Researcher: The site's most distinctive residue is a tyrosine on one of the target's helices. The target is a type II secretion system GspE N-terminal domain-containing protein from an unclassified Nitrospirota bacterium.

Its sequence, possibly a single domain, is: MLFGEFLIKRGVATEEQIVKALDEQKKIRLPLGTVAVTNHFLSIKDVYAVLNRQVEDPEKKFGEIALELGLLTEQELDKIIELQYEKNPNIGEILVRRGVLNKERLFEELNAFVRIKGAVLSE

The starting design, an 88-residue minibinder, is: SKEKELKIKFLEIAQKQLKEIKKEAKKNGGKSDEELAFILNERMEKYENDPLLGEAYFFYLNEFYTNPLVDYPTEKSIKLALKKVKKQ

Co-folded model of the target and the binder:
Amino acid sequence: MLFGEFLIKRGVATEEQIVKALDEQKKIRLPLGTVAVTNHFLSIKDVYAVLNRQVEDPEKKFGEIALELGLLTEQELDKIIELQYEKNPNIGEILVRRGVLNKERLFEELNAFVRIKGAVLSE
Amino acid sequence: SKEKELKIKFLEIAQKQLKEIKKEAKKNGGKSDEELAFILNERMEKYENDPLLGEAYFFYLNEFYTNPLVDYPTEKSIKLALKKVKKQ
Repeated sequence: MLFGEFLIKRGVATEEQIVKALDEQKKIRLPLGTVAVTNHFLSIKDVYAVLNRQVEDPEKKFGEIALELGLLTEQELDKIIELQYEKNPNIGEILVRRGVLNKERLFEELNAFVRIKGAVLSE
Repeated sequence: SKEKELKIKFLEIAQKQLKEIKKEAKKNGGKSDEELAFILNERMEKYENDPLLGEAYFFYLNEFYTNPLVDYPTEKSIKLALKKVKKQ
């Protein structure tokens, strides 16, 4: 269960509010392949080669396949992941900025969410 | 800034705790990354009302539980978060 789904079920946020926040997050977040092409680590053809192989092995991540195909070194993949992570906003910050909930309520709901996930694991 | 420094300190505490948890888990046949993250969260909960580190704990929860690139805190994701915070 994702945090956005949790907030909807708790009646803290509407589906429309969560979808708008996810859309904002998506505009800022770039896929790993896009980061690789934009920063000149891979060509567009290289990205398609990885994606085509991923259809055959859907459990493997983009980066794992890129390493297996010899298209990236481990050092290059580490740099691409770092660049992607730097630009990725968390949805909690977006929800507070959009006024969906205040910072104190977000903290309360995050604690509740984490405890529910932990309870499932401790069975 | 002071906020930045506290986030870095908190992430370093989490990193150290996760290493200890992983070492302890090895003595008992190991645990999954998700189980290790749960144990870490239990240890980090004490900071919820900490007057100095409470805001850094809130940042921690946001970073690892509302970030689509991360399922839960791991050694790798904590390292990535540290690099991100140090760069701004």

How does it sit?

Modeller: Every structure and outcome here is computed, not measured. The binder's second and third helices cover a largely hydrophobic face running from target K103 to L121. A loop follows, passing target N88, and the fourth helix lies against that tyrosine, Y85. Each round is compared with the incumbent, the best design so far.

Researcher: Is T66S/D71E enhancing, neutral or detrimental for affinity?

Modeller: Enhancing, in the prediction, so it becomes the incumbent. On helix 3, serine 66 gives up threonine's packing against target I91 and G92, but keeps the hydrogen bonds to their backbone and still touches F3. Loop position 71 only grazes target K117 with either acid. These contacts don't explain the gain, and neither replacement can be credited alone.

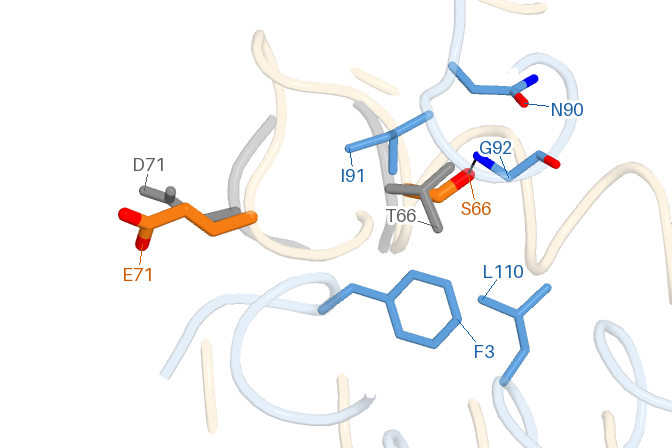
T66S/D71E near target F3, I91 and G92, with old side chains gray, new ones orange and target residues blue. Only one of the repeated predictions is pictured each time, with dashes for its possible hydrogen bonds; the text goes by what most predictions agree on, which may be fewer bonds.

Researcher: Does N62V/N67T make a worse binder than the incumbent?

Modeller: Yes, it is predicted to bind worse. Binder N62, on helix 3, lies against target N90 and L110, while loop residue N67 hydrogen-bonds to target N88. The variant can't be placed reliably, so losing the amides is only a possible cause.

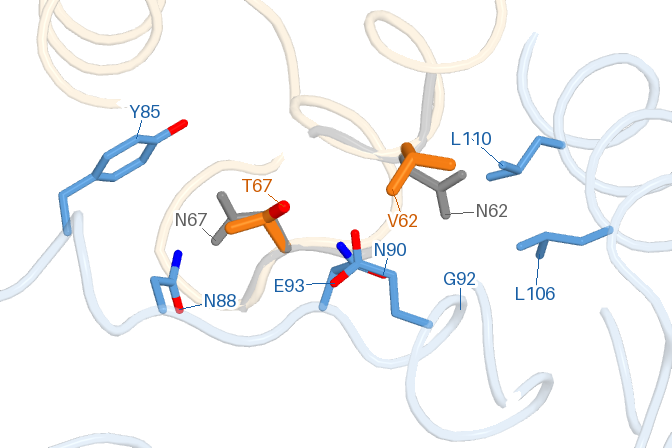
N62V/N67T near target N88, N90 and L110.

Researcher: True or false: N62Y/E63Y would favor binding.

Modeller: False; it is expected to disfavor binding heavily. Binder E63 rests against target Y85 and hydrogen-bonds to it. Adjacent new rings on helix 3 may crowd the interface, but the variant's position is too uncertain to tell.

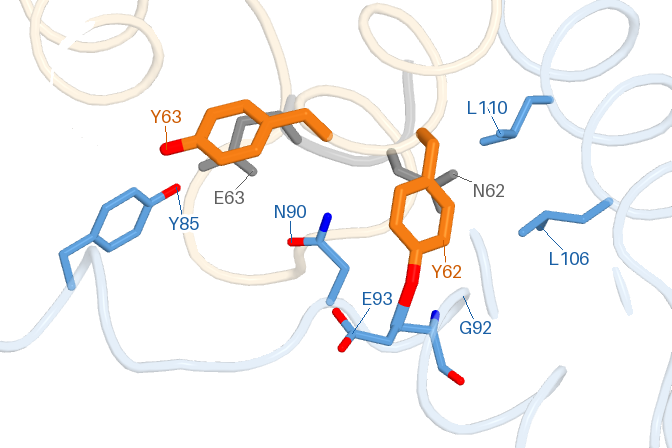
N62Y/E63Y near target Y85, N90 and L110.

Researcher: Would L69A leave it binding any differently?

Modeller: Yes, far more strongly in the model, and it is carried forward. The loop's leucine lies against target Q84, Y85 and N88; alanine meets target R29 instead. Binder P68 leaves target N88, and binder Y65 leaves target K117. I infer that a smaller side chain lets the loop settle more comfortably.

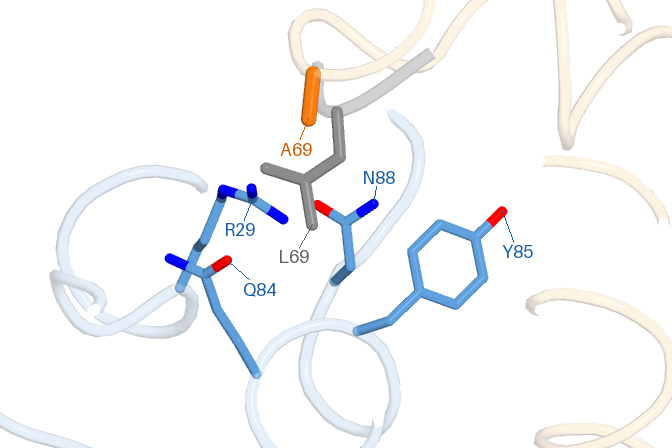
L69A among target R29, Q84, Y85 and N88.

Researcher: Would dropping E34N from the panel mean missing a better binder?

Modeller: No, predicted binding declines sharply. Either residue at this helix 2 position touches target L121, but binder E48 loses its salt bridge to target R115, and binder L61 parts from target N111. Glutamate's charge or reach may help seat the helix, with target K117 nearby.

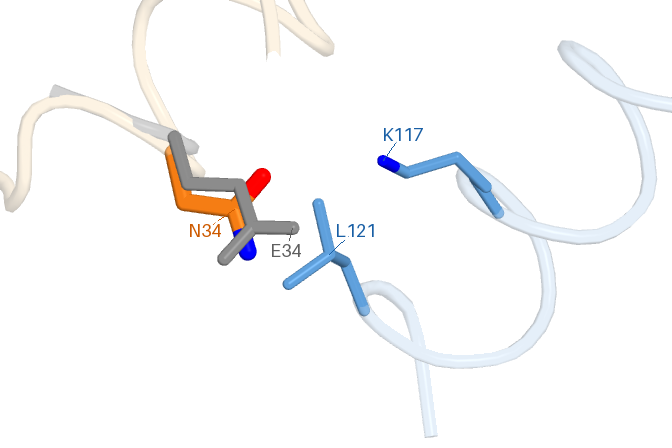
E34N beside target K117 and L121.

Researcher: Does E34D/F64E tend to improve or spoil binding?

Modeller: It is predicted to spoil it badly, and no dependable pose emerges. Aspartate keeps the charge at 34 but shortens the side chain that reaches target L121. Binder F64, on helix 3, scarcely meets target Y85, so its ring might matter more to the binder's own fold. Either replacement could be responsible.

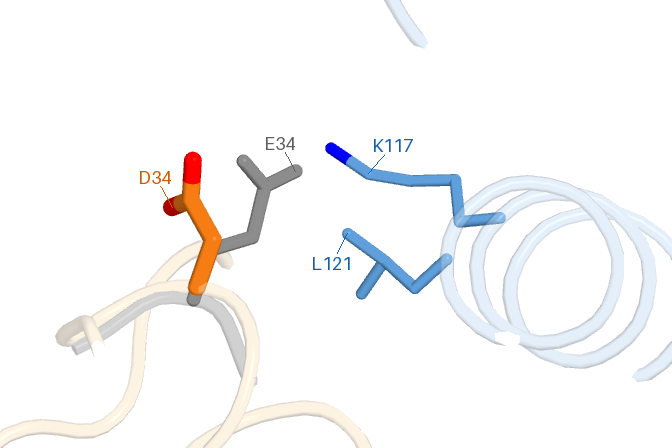
E34D near target K117 and L121, with the variant laid onto the earlier design's pose.

Researcher: How would you classify L61Y: enhancing, neutral or detrimental?

Modeller: Strongly detrimental, by prediction. Binder L61, on helix 3, nestles against target F107, L110 and N111. The variant's placement is uncertain, but a long, rigid ring with a polar tip probably doesn't fit where leucine does.

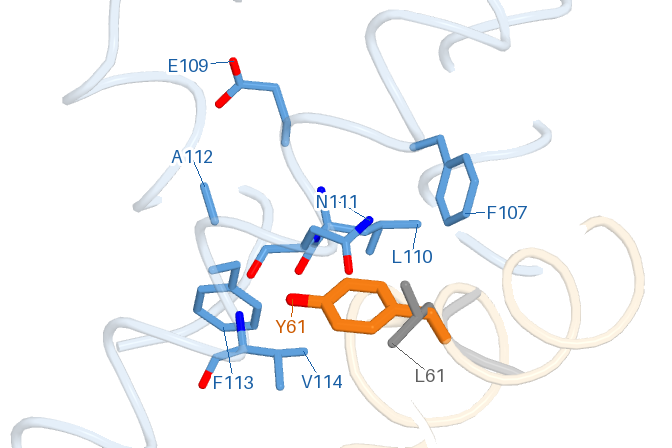
L61Y near target F107, L110 and N111, with the variant laid onto the earlier design's pose.

Researcher: Is the binder worse after F38Y?

Modeller: No, it is predicted to bind better and becomes the incumbent. On helix 2, phenylalanine covers target G118 and L121; tyrosine also reaches V114 and K117. Glycine leaves room for a ring, and a hydroxyl plausibly suits the lysine's surroundings. Elsewhere, binder N62 gains a hydrogen bond to target N90 and binder K76 meets target I81, though the salt bridge from binder E55 to target K103 goes.

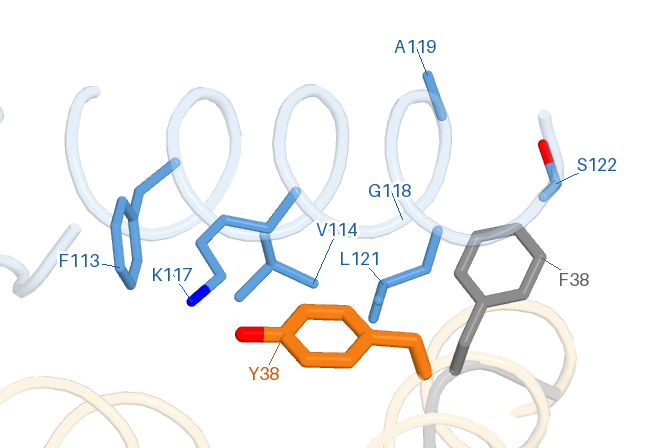
F38Y against target V114, K117, G118 and L121.

Researcher: True or false: N62V alone would favor binding.

Modeller: False; modelled binding falls steeply. Asparagine hydrogen-bonds to target N90 and touches L110, whereas valine merely leans on N90 and E93. Binder S66 also loses its bond to N90, binder F58 leaves target L110, and binder A69 leaves target R29. The amide seems to support an arrangement that valine cannot.

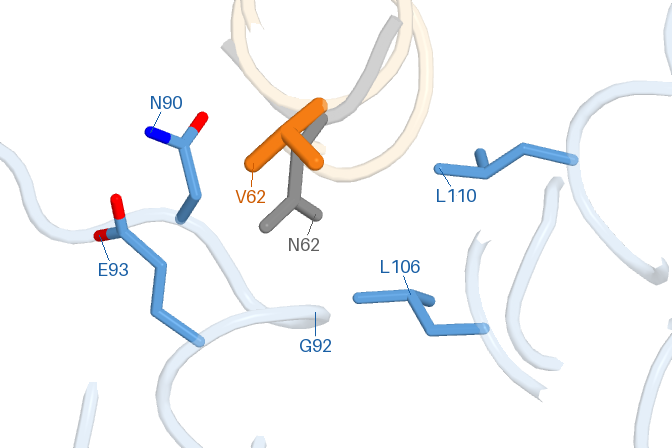
N62V near target N90, E93 and L110.

Researcher: Would A69S change how it binds?

Modeller: Yes, it is expected to bind more weakly. Serine keeps the contact with target R29 and adds a hydrogen bond to N88. However, binder N67 loses its own bond to N88, binder N62 its bond to N90, and binder A81 its contact with target Y85. The hydroxyl may compete with N67. Taken with leucine's result, this suggests position 69 should be both small and nonpolar.

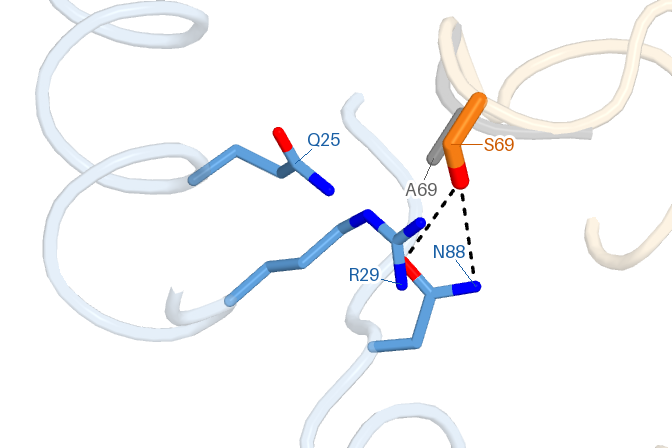
A69S near target Q25, R29 and N88.

Researcher: If I leave out N41D/E48A, do I miss a better binder?

Modeller: No, its predicted binding is much poorer. Both positions are on helix 2, and 41 touches target V114 either way. E48 lies against target F107, hydrogen-bonds to N111 and forms a salt bridge with R115; alanine just brushes F107. Binder N62 and S66 lose their bonds to target N90, and new ones from binder E55 and K84 evidently don't compensate. E48A is the likelier cause, but it isn't isolated.

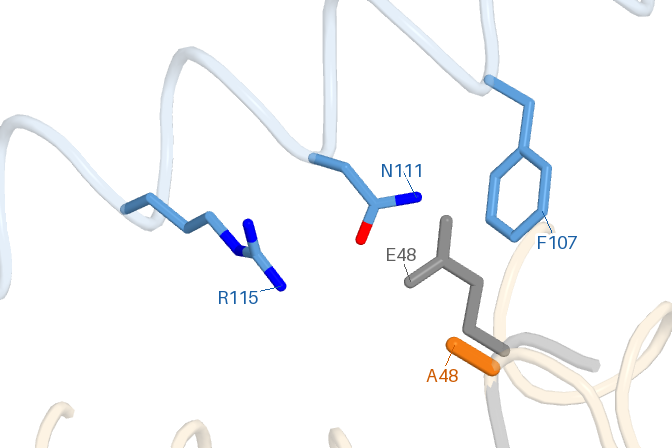
E48A near target F107, N111 and R115.

Researcher: Does K83A improve binding or spoil it?

Modeller: Neither, by the prediction, so the incumbent stays. On helix 4, alanine still touches target E82 but cannot form lysine's salt bridge, and binder N67 loses a bond to target N88. The salt bridge may be worth little because water competes for both charges.

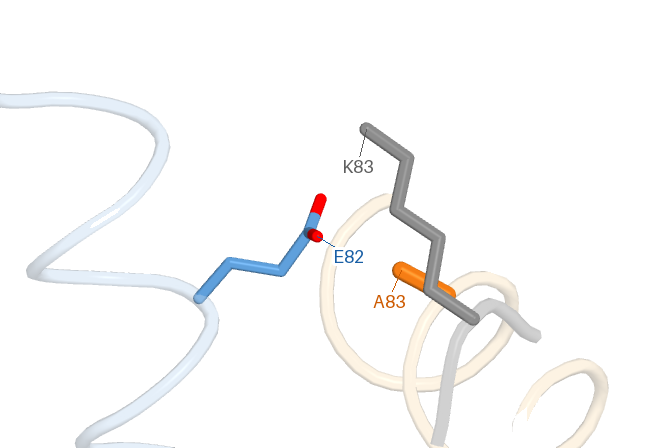
K83A beside target E82.

Researcher: Enhancing, neutral or detrimental: Y65S?

Modeller: Severely detrimental in the model. This helix 3 tyrosine spans target F113 and V114, while serine reaches only F113. Binder N62 and N67 also lose contacts with target N90, and binder A69 with R29. The ring probably supplies hydrophobic cover that steadies the neighboring loop too.

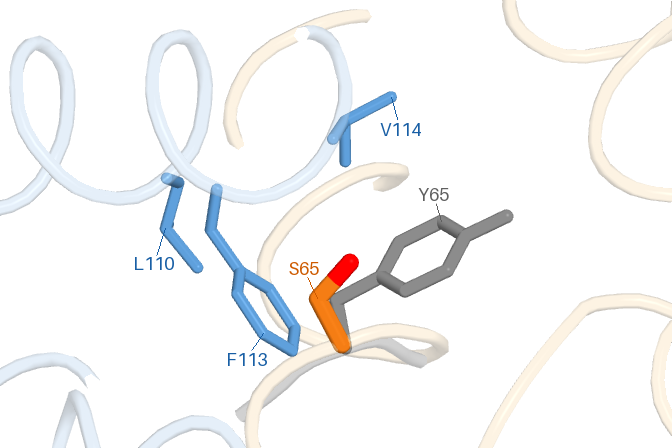
Y65S near target L110, F113 and V114.

Researcher: Does N62H/K84M bind worse than the incumbent?

Modeller: Yes, far worse as predicted, with no trustworthy placement. Histidine can hydrogen-bond, but may be the wrong shape to meet target N90 as asparagine does. Methionine removes the charge from binder K84, on helix 4 beside target Y85 and E86. The effects can't be separated.

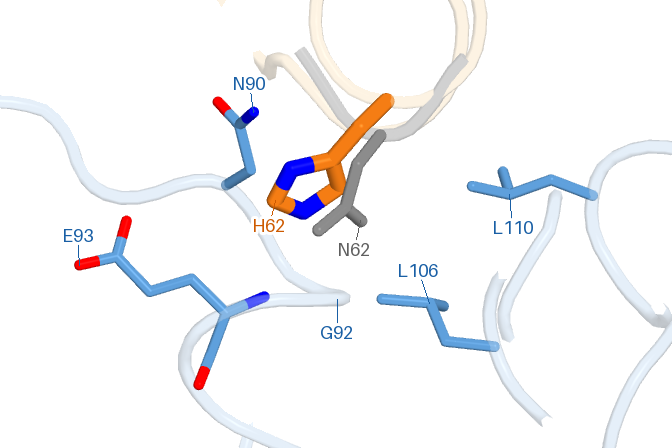
N62H near target N90, E93 and L110.

Researcher: True or false: N62L/F64Y would favor binding.

Modeller: False; it is computed to weaken binding greatly, and the pose is unresolved. Leucine is near asparagine's size but cannot hydrogen-bond to target N90, which fits the valine result. Still, the added hydroxyl at binder position 64, which hardly reaches target Y85, could contribute.

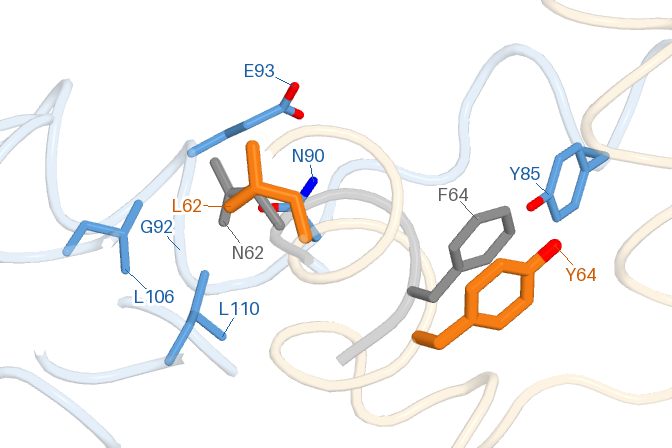
N62L/F64Y near target Y85, N90 and L110.

Researcher: Would F58N make any difference to binding?

Modeller: Yes, predicted binding is much weaker. Binder F58, on helix 3, sits against target K103, L106, F107 and L110. Asparagine retains only F107, and although binder N62 now touches that ring, binder Y57 and L61 leave it. A small polar group apparently can't fill this greasy patch.

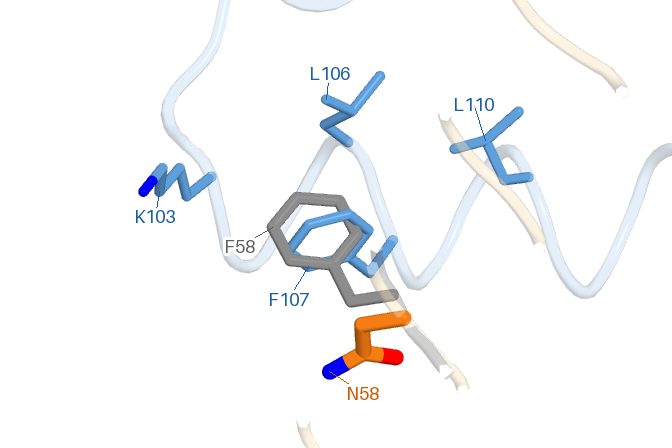
F58N among target K103, L106, F107 and L110.

Researcher: Would omitting F58V/E71K cost me a better binder?

Modeller: No, it is expected to bind far more weakly, and its pose is unreliable. Valine is hydrophobic but probably too short to fill phenylalanine's place. Binder E71, now touching target L2, has its charge reversed as well, so the blame may be shared.

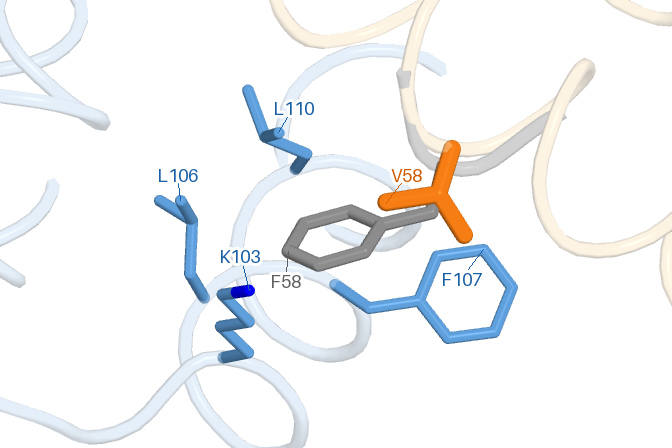
F58V near target K103, L106, F107 and L110.

Researcher: Does E48F help or harm binding?

Modeller: It does considerable harm, in the prediction. The ring still touches target F107 and N111, but the hydrogen bond to N111 and the salt bridge to R115 vanish. Binder E45 and L61 gain contacts with target R115 and V114, while binder N62, A69 and E71 lose others. Packing alone seems a poor substitute for the carboxylate.

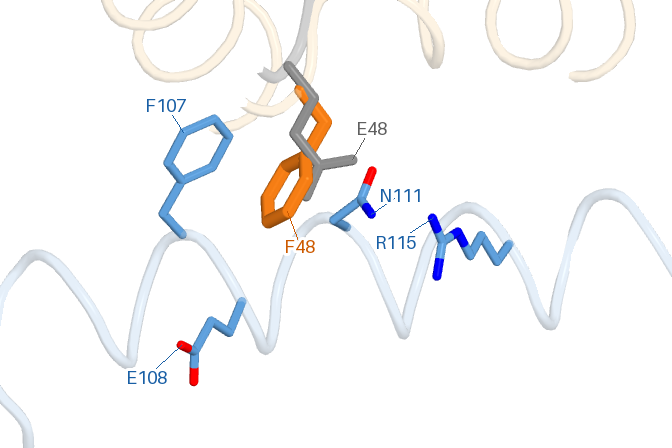
E48F near target F107, N111 and R115.

Researcher: How does E48D/E63D classify for affinity?

Modeller: As highly detrimental, by prediction, with no settled pose. Both charges survive, but each side chain is a carbon shorter. Position 48 may fall short of target N111 and R115, position 63 of target Y85, or both.

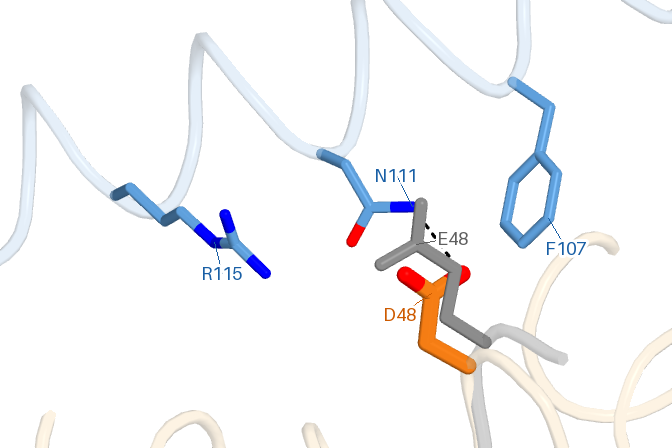
E48D near target F107, N111 and R115.

Researcher: Which design comes out best overall?

Modeller: The one carrying F38Y/T66S/L69A/D71E. It is predicted to bind far better than the start, with a confidently modelled interface.

Its sequence is: SKEKELKIKFLEIAQKQLKEIKKEAKKNGGKSDEELAYILNERMEKYENDPLLGEAYFFYLNEFYSNPAVEYPTEKSIKLALKKVKKQ

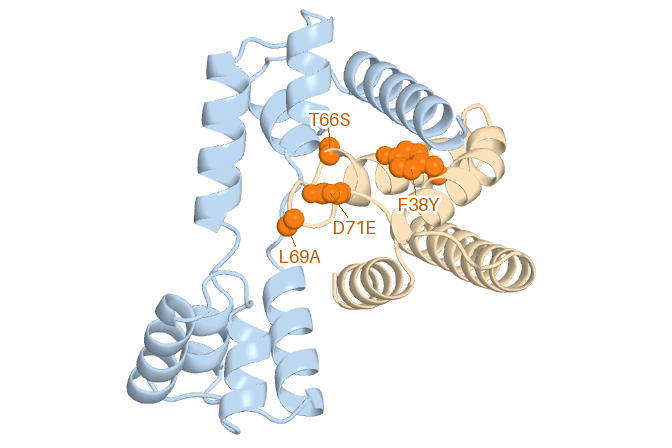
The final complex, with the target pale blue, the binder pale orange and side chains that differ from the start as orange spheres.

Researcher: What does this target want from a binder?

Modeller: The predictions favor fitted hydrophobic cover along the target helix from K103 to L121: phenylalanine at binder position 58, leucine at 61, and tyrosines at 65 and 38. Around that, they favor precise polar partners: glutamate at 48 for target N111 and R115, asparagine at 62 for N90, and glutamate at 34 near K117. Position 69 does best with small, nonpolar alanine.

Support is less direct for binder S66 against the backbone of target I91 and G92, N67 at target N88, E63 at target Y85, and E71, since these change only in pairs. The charge on binder K83 looks dispensable.

The predictions argue against shrinking the rings at 58 and 65, enlarging 61, shortening the glutamates, or trading the polar groups at 48 and 62 for hydrophobic ones. Even an added hydrogen bond, as with serine at 69, can come at the expense of existing ones.